# Nanobody design against 5-hydroxyisourate hydrolase

The target was 5-hydroxyisourate hydrolase from Myliobatiformes, possibly a single domain of it. The site was a face of strands bordered by loops.

Target sequence: MTAPRLQHIQHHLVTSEKSNSWERDMSQSPLTTHALNTARGIPAARLAVTVSRLENEGWKEVARGVTNSDGRCPGLLTSQTFIPGIYKMKFATDEYWQSLKVASFYPYVEIVFNISDTSQKYHIALLLNPFSYTTYRGS

Starting nanobody (VHH) sequence: DVQLVESGGGVVQPGGSLRLSCVASGYTGRILWGGWYRQAPGKEREKVAHIDHLGIIEYADSAKGRFTISRDESKNTVYLQMNSLRPEDTAAYYCRALLLRDLEWYWGQGTLVTVSS

Predicted structure:
Amino acid sequence: MTAPRLQHIQHHLVTSEKSNSWERDMSQSPLTTHALNTARGIPAARLAVTVSRLENEGWKEVARGVTNSDGRCPGLLTSQTFIPGIYKMKFATDEYWQSLKVASFYPYVEIVFNISDTSQKYHIALLLNPFSYTTYRGS
Amino acid sequence: DVQLVESGGGVVQPGGSLRLSCVASGYTGRILWGGWYRQAPGKEREKVAHIDHLGIIEYADSAKGRFTISRDESKNTVYLQMNSLRPEDTAAYYCRALLLRDLEWYWGQGTLVTVSS
Repeated sequence: MTAPRLQHIQHHLVTSEKSNSWERDMSQSPLTTHALNTARGIPAARLAVTVSRLENEGWKEVARGVTNSDGRCPGLLTSQTFIPGIYKMKFATDEYWQSLKVASFYPYVEIVFNISDTSQKYHIALLLNPFSYTTYRGS
Repeated sequence: DVQLVESGGGVVQPGGSLRLSCVASGYTGRILWGGWYRQAPGKEREKVAHIDHLGIIEYADSAKGRFTISRDESKNTVYLQMNSLRPEDTAAYYCRALLLRDLEWYWGQGTLVTVSS
């Protein structure tokens, strides 16, 4: 029996479902994100995300989604659509804070990064406060 | 295997003090967010305090002025200094943390605080 059960899972099942979710995300999507509301200590759910790749004529949208209850956007890109290049992820953070009735500073957040090795997995984390943000690259 | 381990609970008289510690065992990276929750028998769990990755701290109203949360990054430890304890502070106290390595939320097993005369 594990330590006191976590409140975010009211009817905790055997541990297999929870322990395997991160492995499935890593095996299915080469580019993932995780949005976290660090002002409240909760996932940033229902945050709109757009992924674009830099082309000769400017940014081309290659994916979009909305974060789920865990603050993740599974299936955002597939390995077939993930090619080398300069990418950006745009997060609609003002809409997010407005939905919580919280004043915030940034109208949106864009994270720009370069992908040269598409055989790797890339995990882009966004930690949100109303007047600041932090990003980390995981794998 | 990563585990949050709380310590420092115990029995104390009203007006007394306790210092709770939470260590991220089996983990050598950074704690991005640390917090303390409590649950009295028959009641819902409630947040007491947290400190985020920028060092910004928030306290529940019931804790303001009496409790102090802090973090020692060199020891991967989050502390809760509890002063002027009252019988209504009696509860199991749980640590919660967000760890940089996997960006996952963890809970500790809890430590019991009893305030009684």

Numbering is sequential along each chain, without an antibody scheme. All structures and binding changes were computed, and none was measured in the lab.

On the target, the strands contributed His34, Leu36, Gly41 to Pro43, His123, Ala125, Leu127, Asn129, Ser132, Thr134, Tyr136 and Arg137. The loops added Thr38 to Arg40, Arg72 and Gly138. Each step mutated the best design so far and was compared with it. Mutations always refer to the binder.

## Around target Thr38, Leu127 and Thr134

Step 1 combined Trp33Ile in CDR1 with Leu100Gly in CDR3, and predicted affinity was much lower. Trp33 had packed against target Thr38 and Gly41 and hydrogen-bonded to the Thr38 backbone, while Leu100 had rested on target Tyr136. The variant could not be placed reliably. Both mutations removed packing surface, but their effects could not be separated.

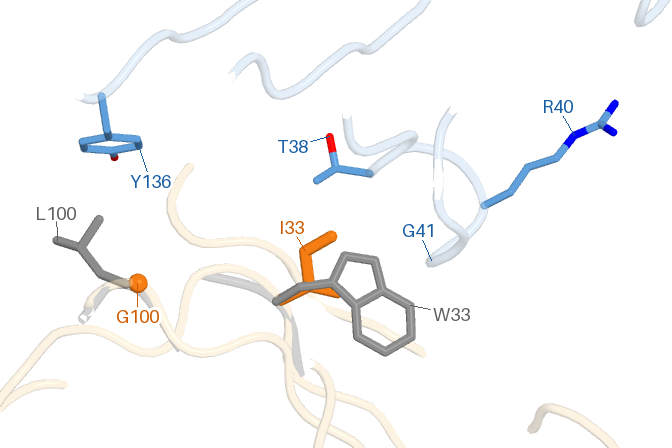
Trp33Ile and Leu100Gly laid onto the earlier pose near target Thr38, Gly41 and Tyr136, with old side chains gray, new ones orange and target residues blue. These views use one predicted model apiece and draw its polar contacts as dashes; the description keeps to bonds found in a majority of the models.

In step 2, His53Thr in CDR2 was computed to be highly unfavorable. The histidine had lain against target Thr38, Leu127 and Thr134, hydrogen-bonding to Thr134. No dependable pose emerged, perhaps because a short, branched threonine could not reach the same partners.

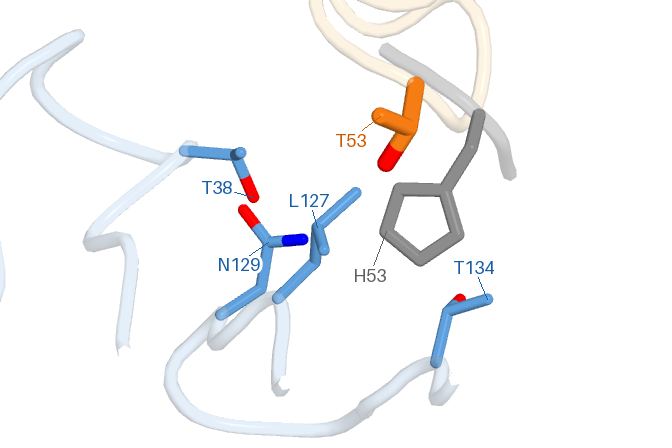
His53Thr near target Thr38, Leu127 and Thr134.

Step 3, Leu98Met in CDR3, underperformed in silico. Leu98 had packed against target Leu36, and the variant's placement was uncertain. Methionine is also hydrophobic, so the compact, branched shape of leucine may have mattered.

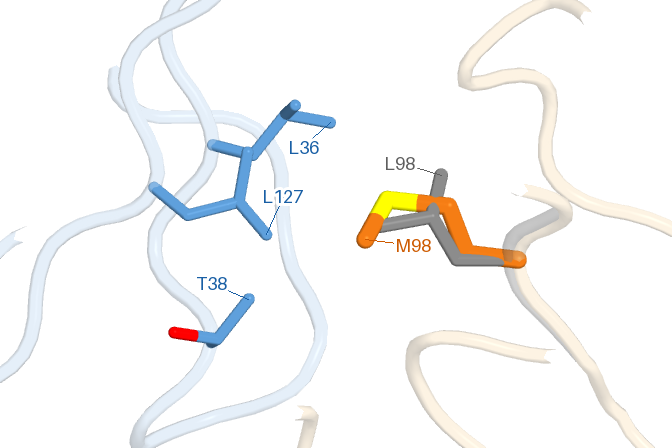
Leu98Met laid onto the earlier pose near target Leu36 and Leu127.

With Leu54Thr in CDR2, step 4 gave weaker predicted binding. Leu54 had only grazed target Asn129, Ser132 and Thr134, and the variant lacked a reliable pose. Such faint contacts did not explain the loss.

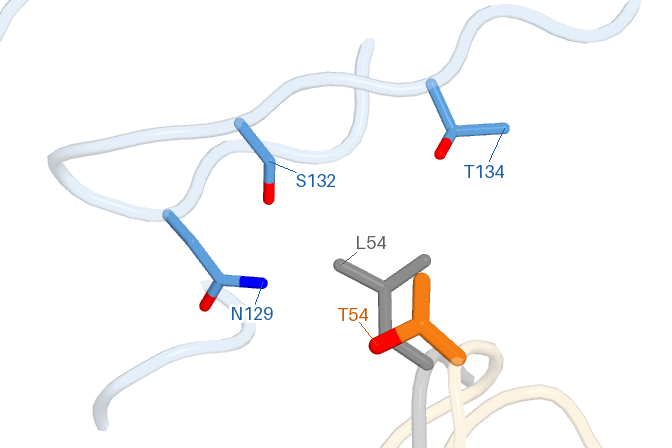
Leu54Thr near target Asn129, Ser132 and Thr134.

Step 5 introduced Asp52Thr in CDR2, and predicted affinity was far lower. Asp52 had hydrogen-bonded to target Asn129, and no clear binding mode remained. A threonine hydroxyl probably could not reproduce the reach and geometry of the carboxylate.

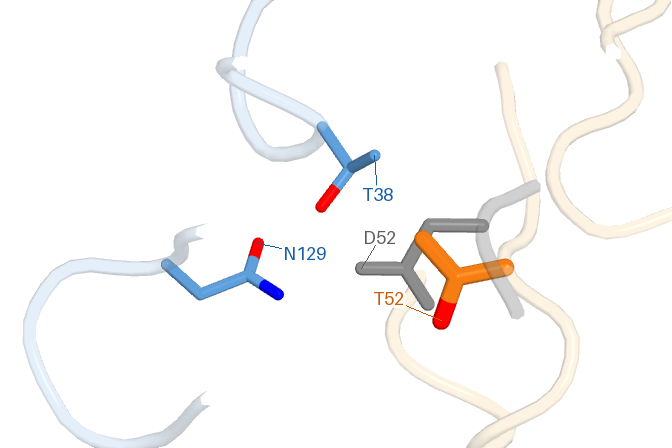
Asp52Thr near target Thr38 and Asn129.

Step 6 paired His53Asn with Leu100Arg, and the variant outperformed the starting design in silico, becoming the best design so far. Asn53 gave up the packing on target Thr38 but kept the Leu127 contact and the Thr134 hydrogen bond. Its flat amide may mimic part of the histidine ring in a way threonine cannot. Arg100 lay against target Tyr136, as leucine had. Neither mutation could be credited alone.

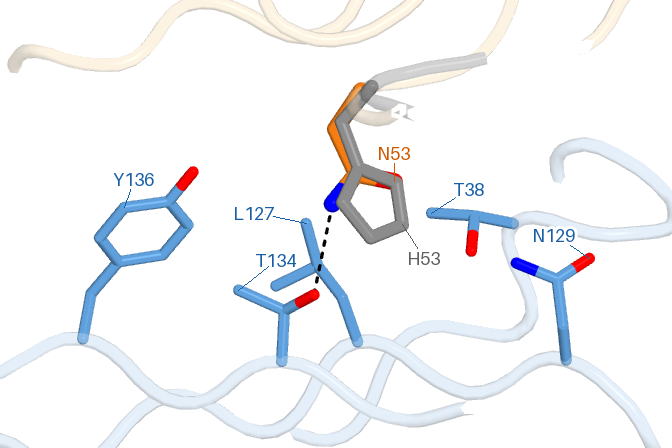
His53Asn near target Thr38, Leu127 and Thr134.

## Target Arg72 and the stretch from Thr38 to Pro43

In step 7, Glu104Asp in CDR3 was computed to be favorable and was carried forward. The salt bridge to target Arg72 persisted, and Asp104 also packed against target His34. The shorter side chain may have held the same charge with less flexibility.

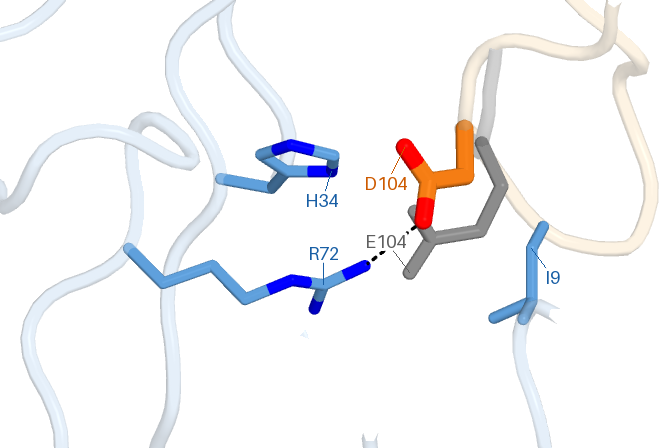
Glu104Asp near target His34 and Arg72, with the old binder laid onto the new pose.

Predicted binding was much weaker with Trp33Ser, step 8, and the pose became uncertain. Serine can form hydrogen bonds, but it was probably too small to reach the backbone of target Thr38 or to cover Gly41 as the indole had.

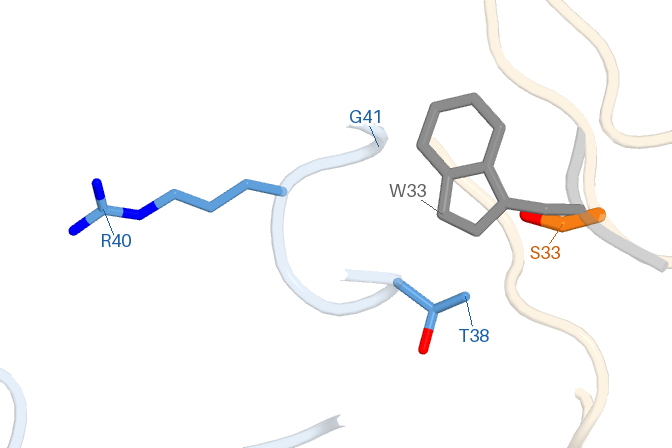
Trp33Ser laid onto the earlier pose near target Thr38, Arg40 and Gly41.

Step 9 made Trp105Val and Tyr106Leu in CDR3, which together underperformed badly in silico. Trp105 had covered target Leu36, Gly41 and Ile42, whereas Tyr106 had no lasting contact with the target. The variant had no trustworthy pose. Losing the ring at 105 was a plausible cause, although a structural role for Tyr106 could not be excluded.

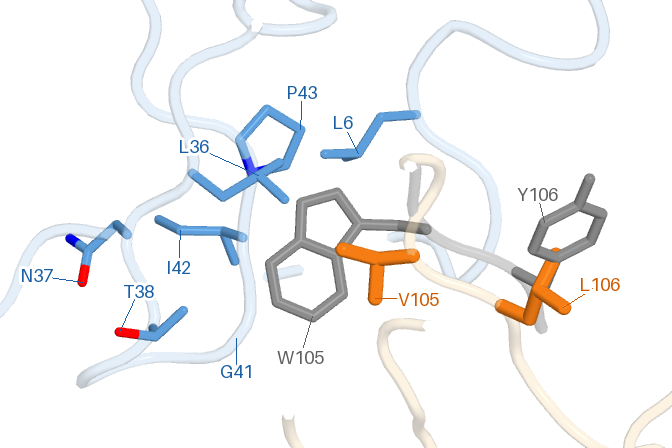
Trp105Val and Tyr106Leu near target Leu36, Gly41, Ile42 and Pro43.

## CDR3 against target His123 and Leu36

Step 10, Leu103Phe, gave higher predicted affinity and was kept. Leu103 had made a backbone hydrogen bond to target His34 and packed against Ala125 and Tyr136. Phe103 preserved these contacts and also reached target Leu36 and His123, suggesting that the ring filled the strand face better. The gain came although framework Lys47 lost its hydrogen bond to the target Arg40 backbone and Asp104 stopped packing on His34.

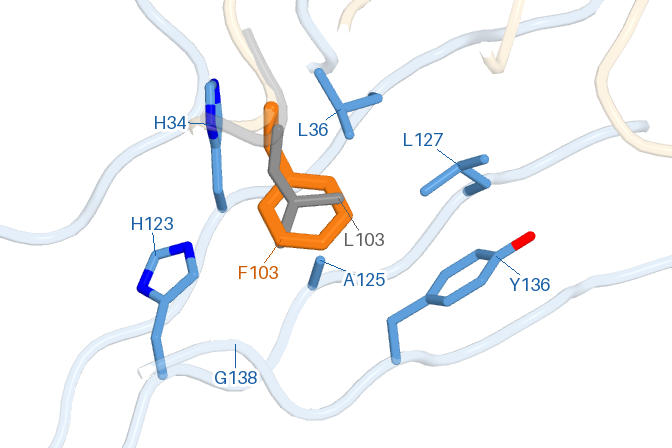
Leu103Phe near target His34, Leu36, His123, Ala125 and Tyr136.

Trp105Phe, in step 11, made predicted binding stronger and joined the best design so far. Phenylalanine still covered target Leu36, Gly41 and Ile42, but dropped a contact that tryptophan had by then made with Pro43. The contacts alone did not explain the gain, though the smaller ring may have sat more easily on this nonpolar patch.

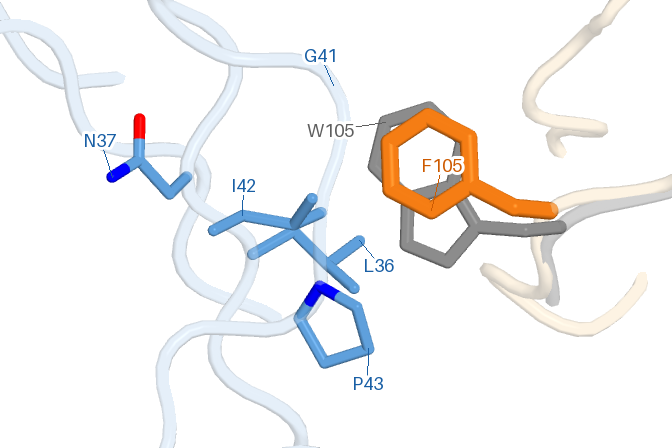
Trp105Phe near target Leu36, Gly41, Ile42 and Pro43.

Step 12 tested Phe105His, which was computed to be strongly unfavorable. No convincing pose was found. Histidine is smaller and more polar, and its ring nitrogens would probably have lacked partners against target Leu36 and Ile42.

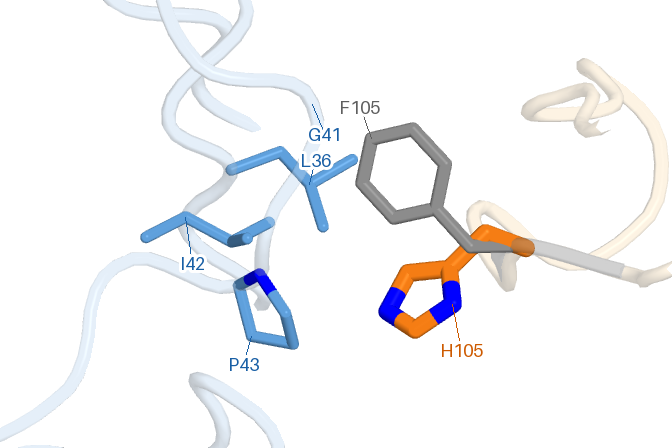
Phe105His laid onto the earlier pose near target Leu36, Gly41 and Ile42.

## Across the site, from target Arg72 to Tyr136

Step 13 combined Arg30Glu in CDR1 with Asp104Glu, and predicted affinity was essentially unchanged, so neither was kept. Arg30, initially hydrogen-bonded to target Tyr136, now only brushed it, and Glu30 made no stable contact. Glu104 retained the salt bridge to target Arg72, while Arg100 lost a hydrogen bond it had formed with the target Arg137 backbone. Either acid could evidently pair with Arg72, but the double mutation obscured each one's effect.

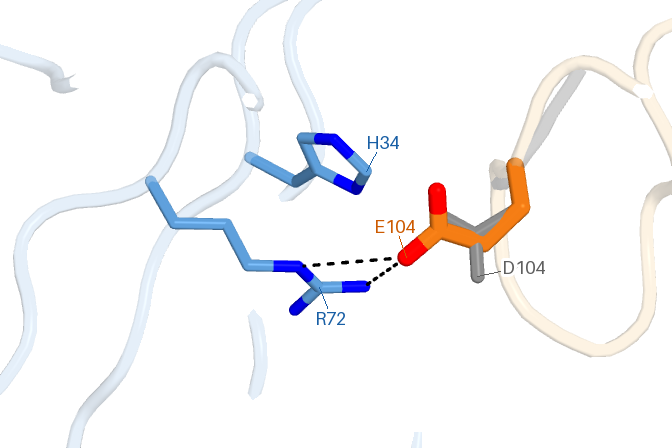
Asp104Glu near target His34 and Arg72.

In step 14, Phe103Pro underperformed in silico. Proline kept the backbone hydrogen bond to target His34 and touched Leu36 and His123, but lost the ring's packing on His34, Ala125 and Tyr136. Elsewhere, Asn53 gained a hydrogen bond to target Thr38, the Arg100 backbone gained one to Tyr136, and Asp104 packed on His34 again. However, the bonds from Arg100 to the target Arg137 backbone and from the Asp102 backbone to target Arg72 disappeared. The new contacts apparently did not make up for the losses.

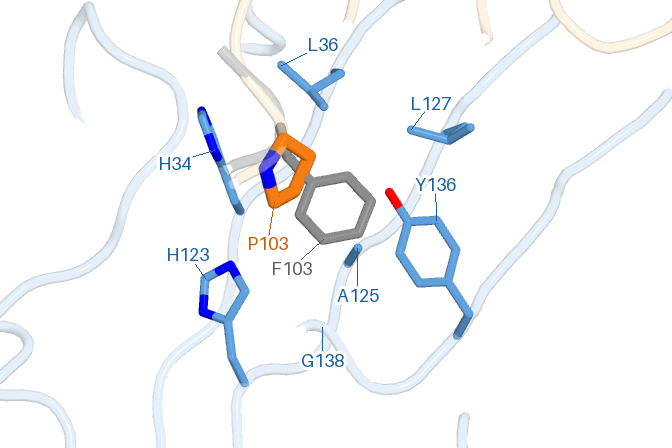
Phe103Pro near target His34, His123, Ala125 and Tyr136.

Predicted affinity was far lower for step 15, Trp33Asp, which could not be positioned with confidence. Aspartate lacks both the broad surface and the hydrogen bond donor that tryptophan offered target Thr38 and Gly41. As with serine and isoleucine, the missing indole was a likely cause.

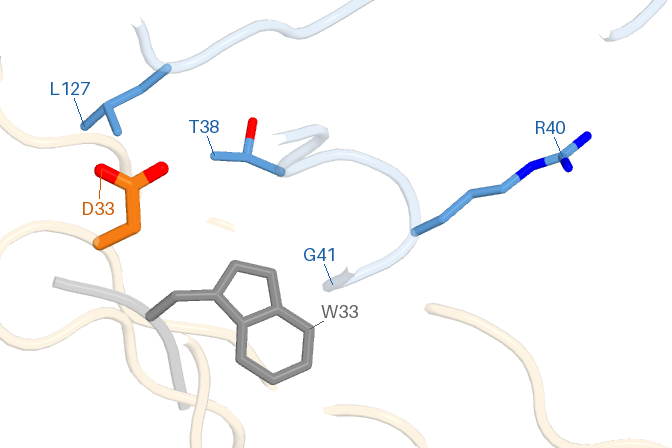
Trp33Asp laid onto the earlier pose near target Thr38, Arg40 and Gly41.

Leu54Ser, step 16, left predicted binding about the same and was not adopted. Leucine's light touch on target Ser132 and Thr134 vanished, so it seemed dispensable. The contacts did not show why threonine had fared worse here, although that step used an earlier design.

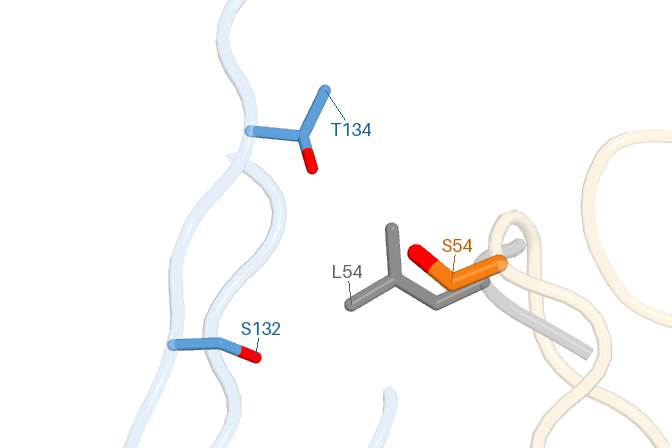
Leu54Ser near target Ser132 and Thr134.

Step 17 joined Arg100Met with Phe105Leu, and the pair was computed to be very unfavorable. Met100 still packed on target Tyr136 but could not hydrogen-bond to the Arg137 backbone. Leu105 touched target Leu36, Ile42 and Pro43 but no longer Gly41. The Asp102 backbone bond to target Arg72 and the Phe103 packing on target His34 also went. Either mutation, or both, could have been responsible.

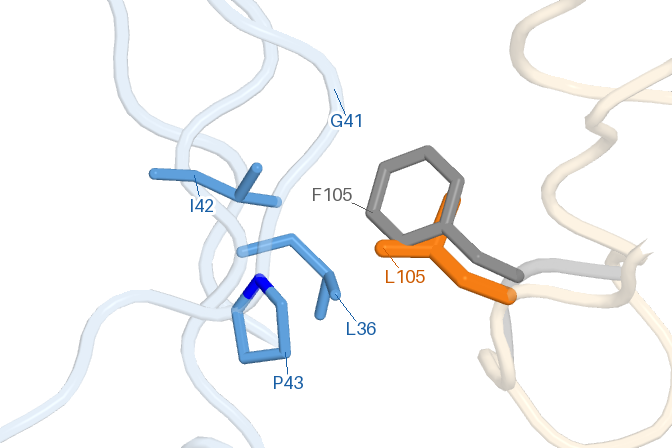
Phe105Leu near target Leu36, Gly41, Ile42 and Pro43.

## The whole interface

The best design overall came from step 11 and carried His53Asn, Leu100Arg, Leu103Phe, Glu104Asp and Trp105Phe. Its predicted binding was much stronger than that of the starting design, and its interface was modelled with confidence.

Final sequence: DVQLVESGGGVVQPGGSLRLSCVASGYTGRILWGGWYRQAPGKEREKVAHIDNLGIIEYADSAKGRFTISRDESKNTVYLQMNSLRPEDTAAYYCRALLRRDFDFYWGQGTLVTVSS

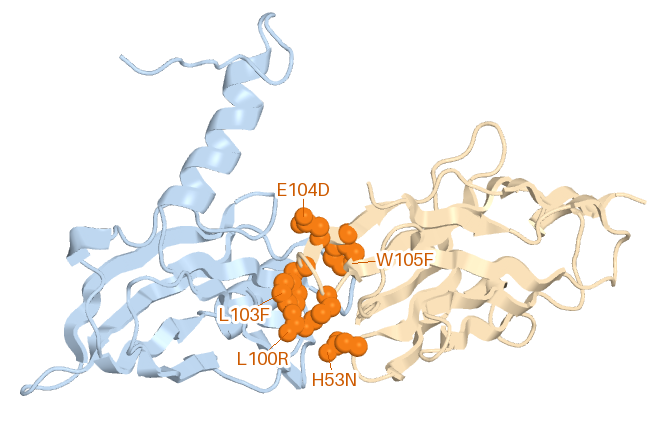
The final complex, with the target pale blue, the binder pale orange and side chains that differ from the start as orange spheres.

The predictions favored aromatic side chains at three binder positions: tryptophan at 33 over target Thr38 and Gly41, phenylalanine at 103 across His34, His123, Ala125 and Tyr136, and phenylalanine at 105 on Leu36, Gly41 and Ile42. Binder Leu98 added compact hydrophobic packing against target Leu36 and Leu127.

Around these, they favored well-placed polar groups: binder Asp52 for target Asn129, Asn53 for Thr134, and an acid at 104, probably best as aspartate, for Arg72. Binder Arg100 both packed on target Tyr136 and bonded to the Arg137 backbone, though it was never tested alone. Binder Leu32 on target Tyr136 and Arg96 on the Gly41 backbone were present from the start and never varied.

Positions 30 and 54 seemed to contribute little directly. The predictions argued against small side chains at 33, threonine at 52, 53 or 54, methionine at 98, proline at 103 and histidine at 105. Aliphatic residues at 105 also looked unpromising, although they appeared only alongside other mutations.